# Nanobody substitutions against an internalin-like protein

The target is an internalin-like protein (LPXTG motif) from Winogradskyella, a homolog of Lmo0331; the sequence here may be a single domain of it. Its binding site consists mostly of strands with a mix of hydrophobic and polar side chains, bordered by loops rich in acidic residues.

Target sequence: MKKLFYSVVTLLIIACSSDDSSSDNNPPPPSTTTITDTNFEQALIDLGYDDTLNGSVLTSSIELVIDLIIDDKNISDLSGIQDFKNLYTLSANENSISSINVSSNTKLKFIFLDENNLNTINVQNLPMLEKLSLSNNNITAINVNSITTLQQLMIDGNTISQLNASTNTSLNILDTRNNNLSCIEVSSDQLSNIPSGWNKDDTTTYNTNCN

Starting nanobody (VHH): EVQLQASGGGLVQAGGSLRLSCAASGRPLSNLNMAWFRQAPGKEREFVTAINWDGDSTSYTDSVKGRFTISRDNAKNTVYLEMNSLKPEDTAVYYCATSYPSYLSDASNPSKYKYWGQGTQVTVSS

A model of the two together, with the target as the first chain:
């Protein structure tokens, strides 16, 4: 249709006004995201999002990523994940992650973090979250009260002593086995009709008040 | 840990049909990629088909397209391989394999699958 003559002209450029004005019309360098774990950066290189192990990635290379699948990469630190603003799926099973902050990843629907070293995870700011899998971690407590969209929670093989599922009215798969869990708090409606996909140890009870 | 048990193999005449099953335990199938591979005598294990963890995407090797269908039943935690219009060249031990979620572009690479079932023999006589 039209010549793209304008695209060359729009490359224009800020002149610096300092006493050292040798670099006229240079565009600013692109923004980068720091990646502190070299195994995480290597995983990004392997996926084609980064080119060298230099402790960073171009933010433009990762900000539109929808699915990040980095299982079994010997990762201990996911710093940099906060800039994956469009992430729907995070899969990082079988790593050595002991903490993670996903509060900036507000589009997350699926989190798979089985077989890590997590003690906690805060998912309260994830209004679209549907699946949370945390099997075989060291989780001592988890709060899913605000996640009314949650359909699956796998927390088997942890050290949870209490769980409140009373607000998770869409939860059709729950696995709490192999914990130190005596009671799962549920609503009256849930207690009358426990979903068939819910699994607990025999020593765990469902109750409308676990206090 | 995921454990897989494949079944449903047997002897069938060319042009016939078989259905293979692969029952999984330990994790929901909706969190797993599932694949079928096969190995004929004297050959390397080769990719047949895969279905990704969300069930939206499938991949097939060219020689089975239109004849084989992968499917899954999440309630039974089982993946199926429907094999129609079988040919003697389909004779092999069939293996099911699984991994945590992965990109479907990697589906044909057996090193991307951590858990493997024991195989089931399919024999197609001419």
């Amino acid at each position: 249709m039209k010549k793209l003559f304008y695209s060359v002209v729009t490359l224009l450029i800020i002149a610096c006004s300092s006493d050292d004005s040798s670099s006229d019309n240079n565009p600013p360098p692109p923004s980068t995201t720091t990646i502190t774990d070299t195994n995480f950066e290597q995983a990004l290189i392997d996926l084609g999002y980064d080119d060298t192990l230099n402790g960073s990635v171009l933010t433009s290379s990762i900000e539109l990523v929808i699915d990040l699948i980095i299982d079994d990469k010997n990762i201990s630190d996911l710093s940099g994940i906060q800039d994956f603003k469009n992430l729907y799926t995070l899969s990082a099973n079988e790593n050595s992650i002991s903490s993670i902050n996903v509060s900036s990843n507000t589009k997350l629907k699926f989190i798979f973090l089985d077989e890590n070293n997590l003690n906690t995870i805060n998912v309260q700011n994830l209004p679209m979250l549907e699946k949370l899998s945390l099997s075989n971690n060291n989780i001592t407590a988890i709060n899913v009260n605000s996640i009314t969209t949650l359909q699956q929670l796998m927390i088997d093989g942890n050290t949870i002593s209490q769980l409140n599922a009373s607000t998770n009215t869409s939860l059709n798969i729950l696995d709490t086995r192999n914990n130190n869990l005596s009671c799962i708090e549920v609503s009256s409606d849930q207690l009358s009709n426990i979903p068939s996909g819910w699994n607990k140890d025999d020593t765990t009870t469902y109750n409308t008040n676990c206090n | 840990e995921v454990q897989l048990q494949a079944s449903g193999g047997g002897l069938v005449q060319a042009g016939g049909s078989l259905r293979l099953s692969c029952a999984a335990s330990g994790r929901p199938l909706s969190n797993l990629n599932m694949a079928w591979f096969r190995q004929a005598p004297g050959k390397e294990r080769e990719f047949v088909t895969a279905i990704n963890w969300d069930g939206d995407s499938t991949s097939y090797t060219d020689s089975v397209k239109g004849r084989f269908t992968i499917s899954r039943d999440n309630a039974k935690n089982t993946v199926y391989l429907e094999m129609n219009s079988l040919k003697p060249e389909d004779t092999a031990v069939y293996y099911c394999a699984t991994s945590y979620p992965s990109y479907l572009s990697d589906a044909s690479n057996p090193s991307k699958y951590k858990y493997w079932g024991q195989g089931t023999q399919v024999t197609v006589s001419s």

All structures and binding effects here are computed predictions that only experiments could confirm. Residues are numbered sequentially along each chain, without an antibody numbering scheme. Every substitution is in the nanobody, and each variant is built on and compared with the running best, initially the starting design.

## CDR1 position 27 and CDR3 position 103

R27Y+Y103F+Y115F is predicted to weaken binding. Nanobody R27 forms salt bridges with target D114 and D156, whereas tyrosine hydrogen-bonds to target D114 and S133 and rests against M154. F103 still lies against target L47 and I69 but loses the hydrogen bonds to the backbone of D67 and I69. In CDR3, position 115 also loses its faint contact with target E94 and E115. The separate costs are unresolved.

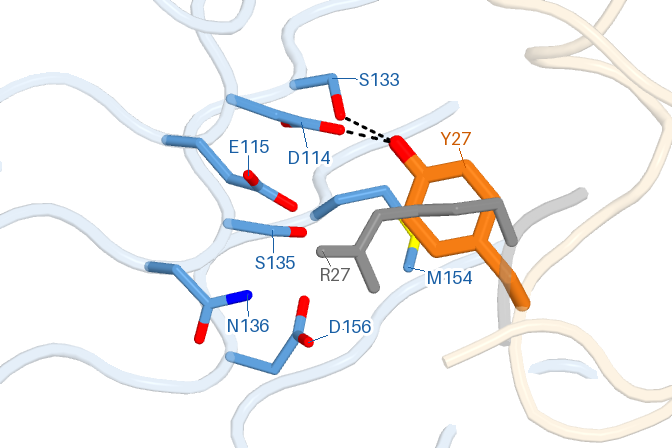
R27Y near target D114, S133, M154 and D156, with the old side chain in gray, the new one in orange and target residues in blue. Throughout, dashed lines are the polar contacts of just the one model drawn; the text follows the consensus of the predictions, so the two can differ.

Y103F alone is expected to reduce affinity sharply. Phenylalanine lacks the hydroxyl that bonds to the target backbone at D67 and I69, and this time the ring keeps no stable contact. The hydroxyl probably helps hold the ring against target L47 and I69. The starting design remains the running best.

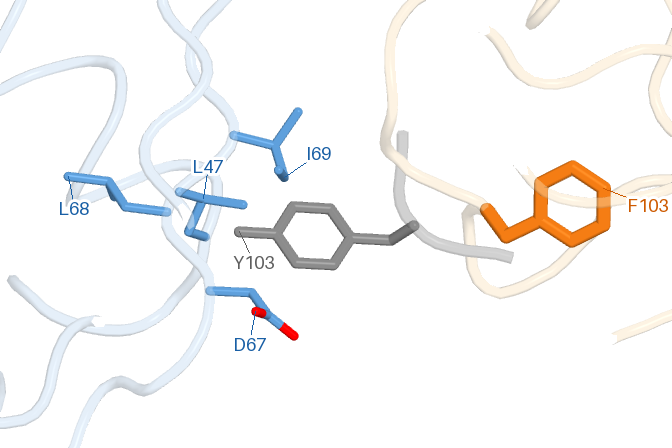
Y103F beside target L47, D67, L68 and I69.

## CDR3 and the acidic loops

P28N+Y100R is predicted to strengthen binding and becomes the running best. Nanobody Y100 lies against target N93, E94 and D114 and hydrogen-bonds to E115. Arginine instead forms a salt bridge with target E94, which nanobody K114 gives up. In CDR1, position 28 trades packing against target M154 for a light touch on I173. Nanobody N31 gains a hydrogen bond to target S133, while W53 in CDR2 gains contact with target I69 and a backbone hydrogen bond to K131. A positive charge plausibly suits these acidic loops, though either substitution could be responsible.

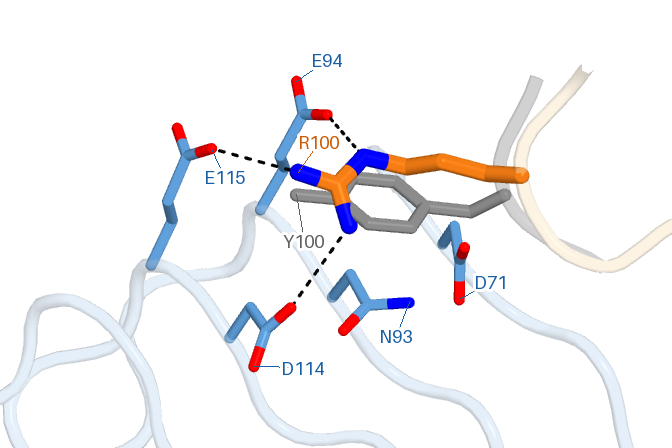
Y100R among target D71, N93, E94, D114 and E115.

D54S+R100S is expected to reduce affinity greatly. It removes the side chain in CDR2 that lies against target F110, along with the arginine paired with target E94. The resulting complex cannot be modelled reliably, so the serines' contacts are unknown.

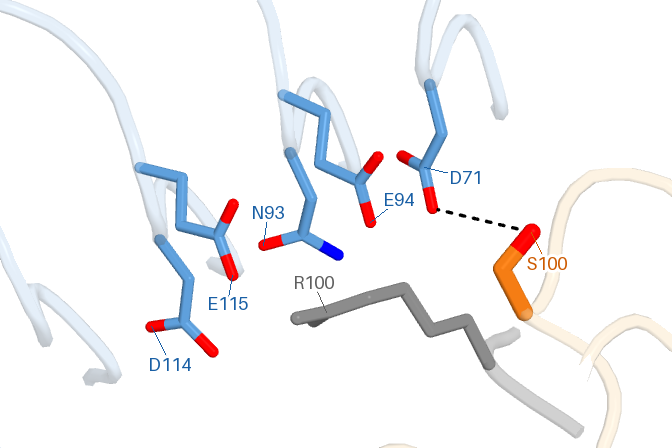
R100S with target N93, E94, D114 and E115.

## CDR positions without direct contacts

Together, L29I+S99G+L104I are predicted to strengthen binding, and all three are carried forward. Neither position 29 in CDR1 nor positions 99 and 104 in CDR3 touch the target consistently, before or after. Contacts do not explain the gain; altered loop shape or flexibility is one possibility.

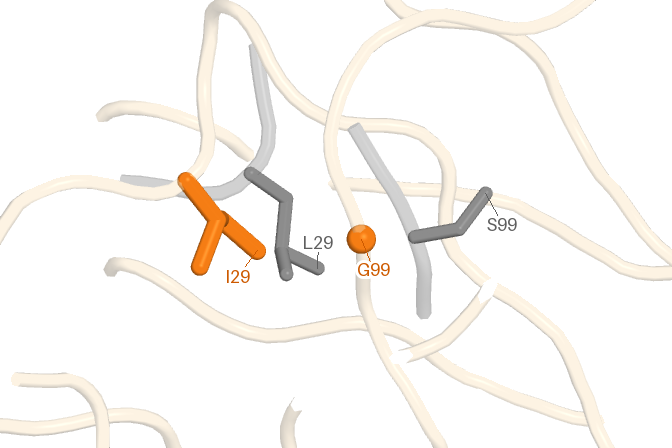
L29I and S99G, with no target residue near enough to draw.

## CDR2 beside target F110

D54G is predicted to weaken binding. Nanobody D54 sits against target F110, close to the like charge of E130. Glycine removes that potential repulsion but only grazes target F110 and K131. Nanobody R100 also shifts from target N93, D114 and E115, which it reaches in the running best, toward D71 and D72. The aspartate's packing or its influence on loop shape may outweigh its awkward charge.

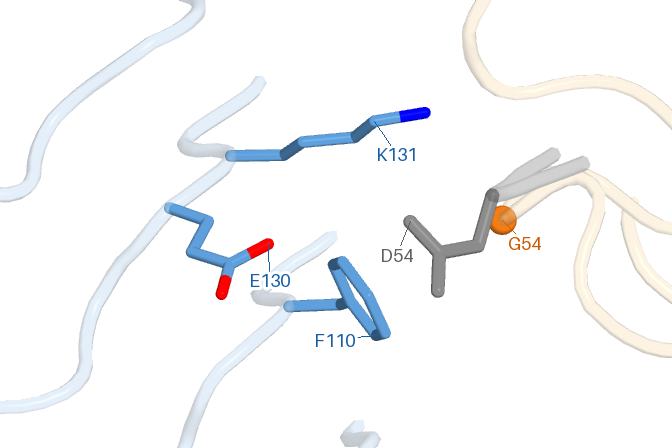
D54G next to target F110, E130 and K131.

## Charged and aromatic contacts of CDR1 and CDR3

R27Q+Y103R is expected to reduce affinity substantially. Neutral glutamine loses the salt bridge to target D114 and finds no lasting replacement. R103 only brushes target I69, where tyrosine fits against L47, D67 and I69 and bonds to the backbone. Either loss could contribute.

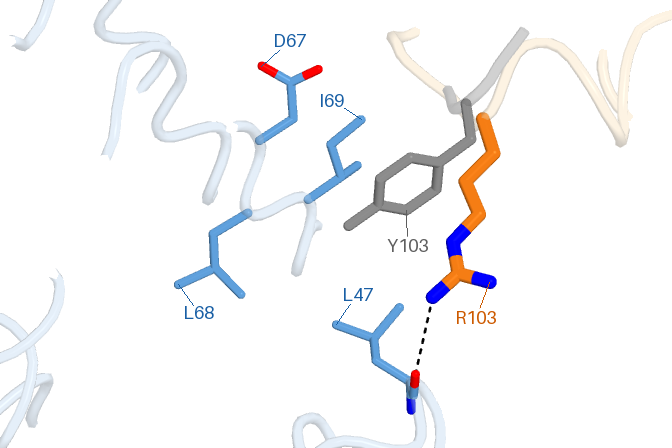
Y103R near target L47, D67, L68 and I69.

On its own, R100N is predicted to weaken binding markedly. In the running best, the arginine lies against target N93 and forms salt bridges with E94, D114 and E115. The shorter, neutral asparagine contacts target D71 and hydrogen-bonds to E94, apparently a poor substitute for charge pairing. Nanobody N28 and D54 also lose their packing, and W53 its backbone hydrogen bond.

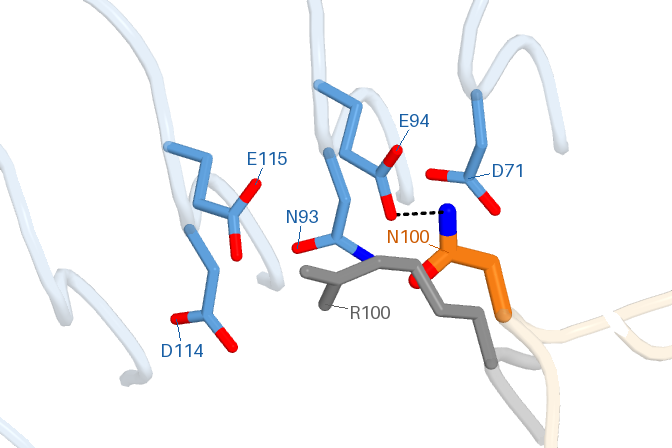
R100N amid target D71, N93, E94, D114 and E115.

Y103M is expected to reduce affinity by a wide margin. Methionine makes only glancing contact with target I69 and loses tyrosine's bonds to the backbone, suggesting that hydrophobicity is not enough here. Nanobody R100 also moves from target N93 and D114 toward D71 and D72, and nanobody N28 loses its packing against target I173.

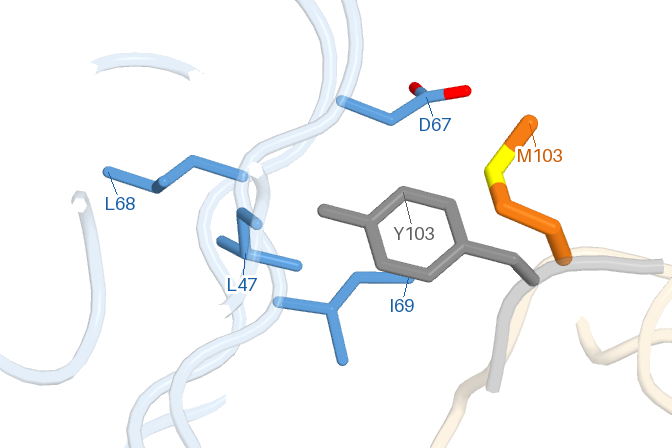
Y103M alongside target L47, D67, L68 and I69.

The combination G26M+R27W+D54Y is predicted to weaken binding greatly. Nanobody G26 lightly touches target R177 and R27 pairs with target D114, but neither replacement holds a contact. Bulky hydrophobic groups may be ill suited to these charged loops. Y54 keeps the packing against target F110 without the charge near E130, although its individual effect is unknown.

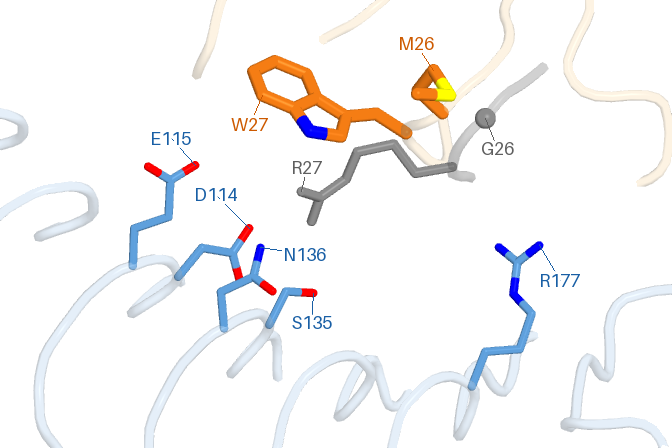
G26M and R27W near target D114, E115, S135, N136 and R177.

## The strand surface and its edge

S30Y+R100K+P101S is expected to reduce affinity sharply. Nanobody S30 hydrogen-bonds to target Q152 and makes a backbone hydrogen bond to K131; tyrosine replaces these with packing against Q152, M154 and I173. K100 stays positive but loses arginine's salt bridges, only grazing target D71 and D72. S101 exchanges proline's fit against target S91 and F112 for faint contact with I69 and D71. The whole nanobody shifts, and its R27 pairs with target E94 and E115, so no single cause stands out.

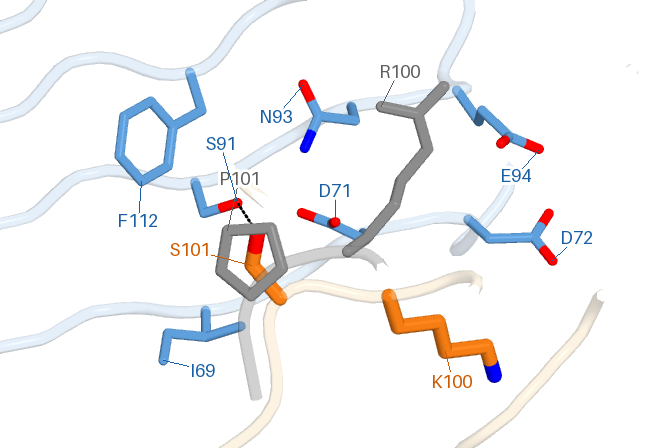
R100K and P101S with target I69, D71, D72, S91, E94 and F112.

S30Y+D54M+P101I is predicted to weaken binding substantially. Y30 rests against target I173 without serine's hydrogen bonds, and M54 scarcely reaches target F110. I101 keeps contact with target F112 but swaps S91 for I69. The nanobody again changes position, and its W53 loses packing against target I69 and the backbone bond to K131. Both shifted variants contain S30Y, which may be too bulky, but neither isolates it.

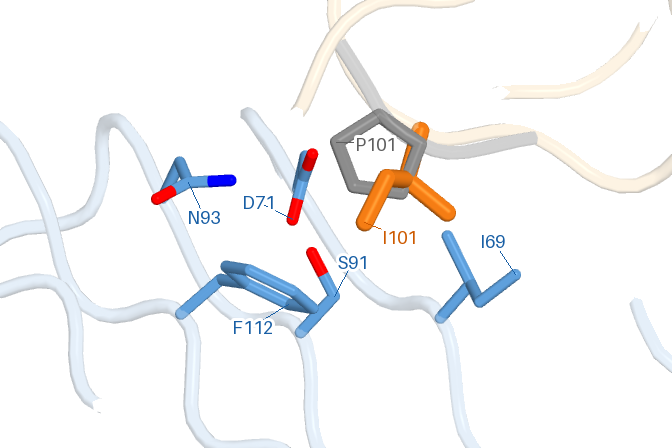
P101I beside target I69, D71, S91, N93 and F112.

With D54V+Y103L, the variant is expected to have greatly reduced affinity. The substitutions replace the aspartate against target F110 and the tyrosine against target L47, D67 and I69. Leucine has no hydroxyl to offer the target backbone, but with no reliable placement of the nanobody, the new contacts cannot be described.

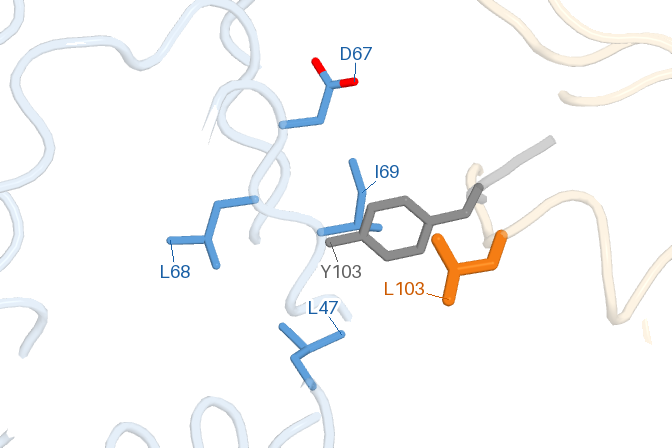
Y103L near target L47, D67, L68 and I69.

## CDR1 position 32 and CDR3 position 103

L32M is expected to enhance affinity and joins the running best. Neither leucine nor methionine makes a persistent target contact, so the contacts offer no explanation. The more flexible methionine might help CDR1 settle against the rest of the nanobody.

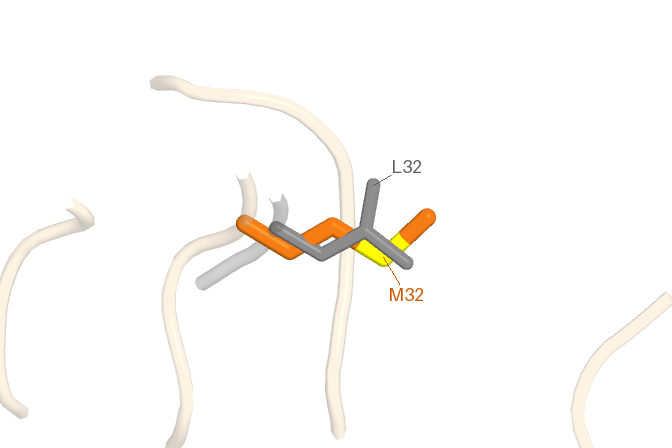
L32M, with no target residue close enough to show.

Y103R, now alone and on the design carrying M32, is predicted to weaken binding. Tyrosine's packing and its hydrogen bonds to the target backbone give way to a marginal contact with I69. Although arginine can donate hydrogen bonds and target D67 is acidic, this spot appears to prefer a hydroxyl held on a rigid ring.

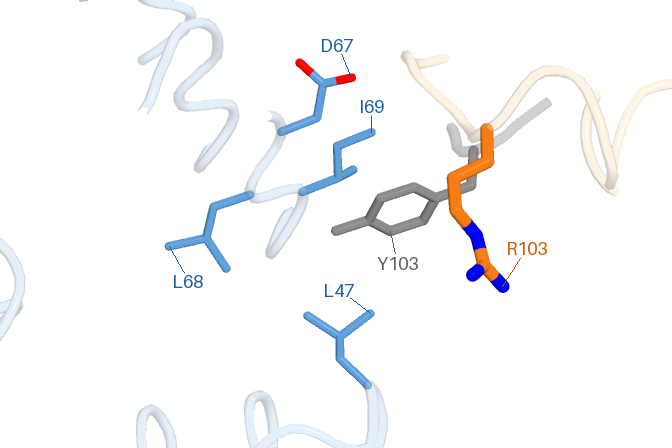
Y103R with target L47, D67, L68 and I69.

## The whole interface

The overall best design carries P28N+L29I+L32M+S99G+Y100R+L104I. This set is predicted to strengthen binding greatly over the starting design, and the interface is modelled with confidence.

Final nanobody: EVQLQASGGGLVQAGGSLRLSCAASGRNISNMNMAWFRQAPGKEREFVTAINWDGDSTSYTDSVKGRFTISRDNAKNTVYLEMNSLKPEDTAVYYCATGRPSYISDASNPSKYKYWGQGTQVTVSS

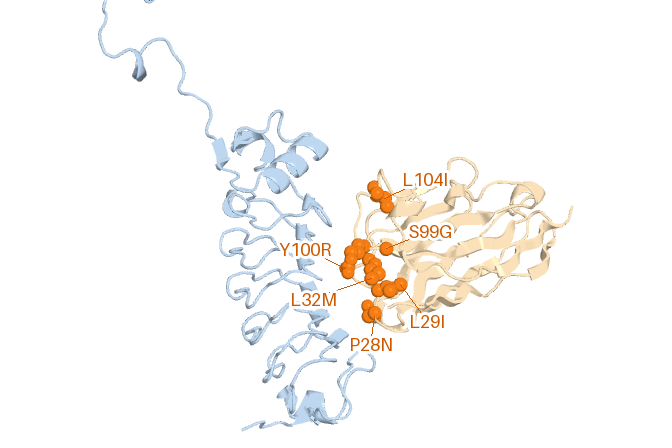
The final complex, with the target in pale blue, the nanobody in pale orange and side chains that differ from the start as orange spheres.

The predictions favor tyrosine at nanobody position 103, where it combines packing against target L47, D67 and I69 with hydrogen bonds to the backbone. They also favor arginine at 100, facing the acidic loops and paired with target E94 in the final model. Nanobody W53, never varied, covers target D67, I69, T89, F110 and F112, while nanobody N31 and P101 also meet F112. Aspartate at 54, against target F110, is preferred to glycine.

In CDR1, the favored design keeps arginine at 27 for target D114 and S135, and a small polar serine at 30 for target K131 and Q152. Evidence for these, and for proline at 101, comes only from combined substitutions. Away from direct contact, the predictions favor M32 and the grouped I29, G99 and I104. They argue against replacing Y103 or removing the charge of R100 and, less certainly, against bulky aromatic side chains at 27 and 30.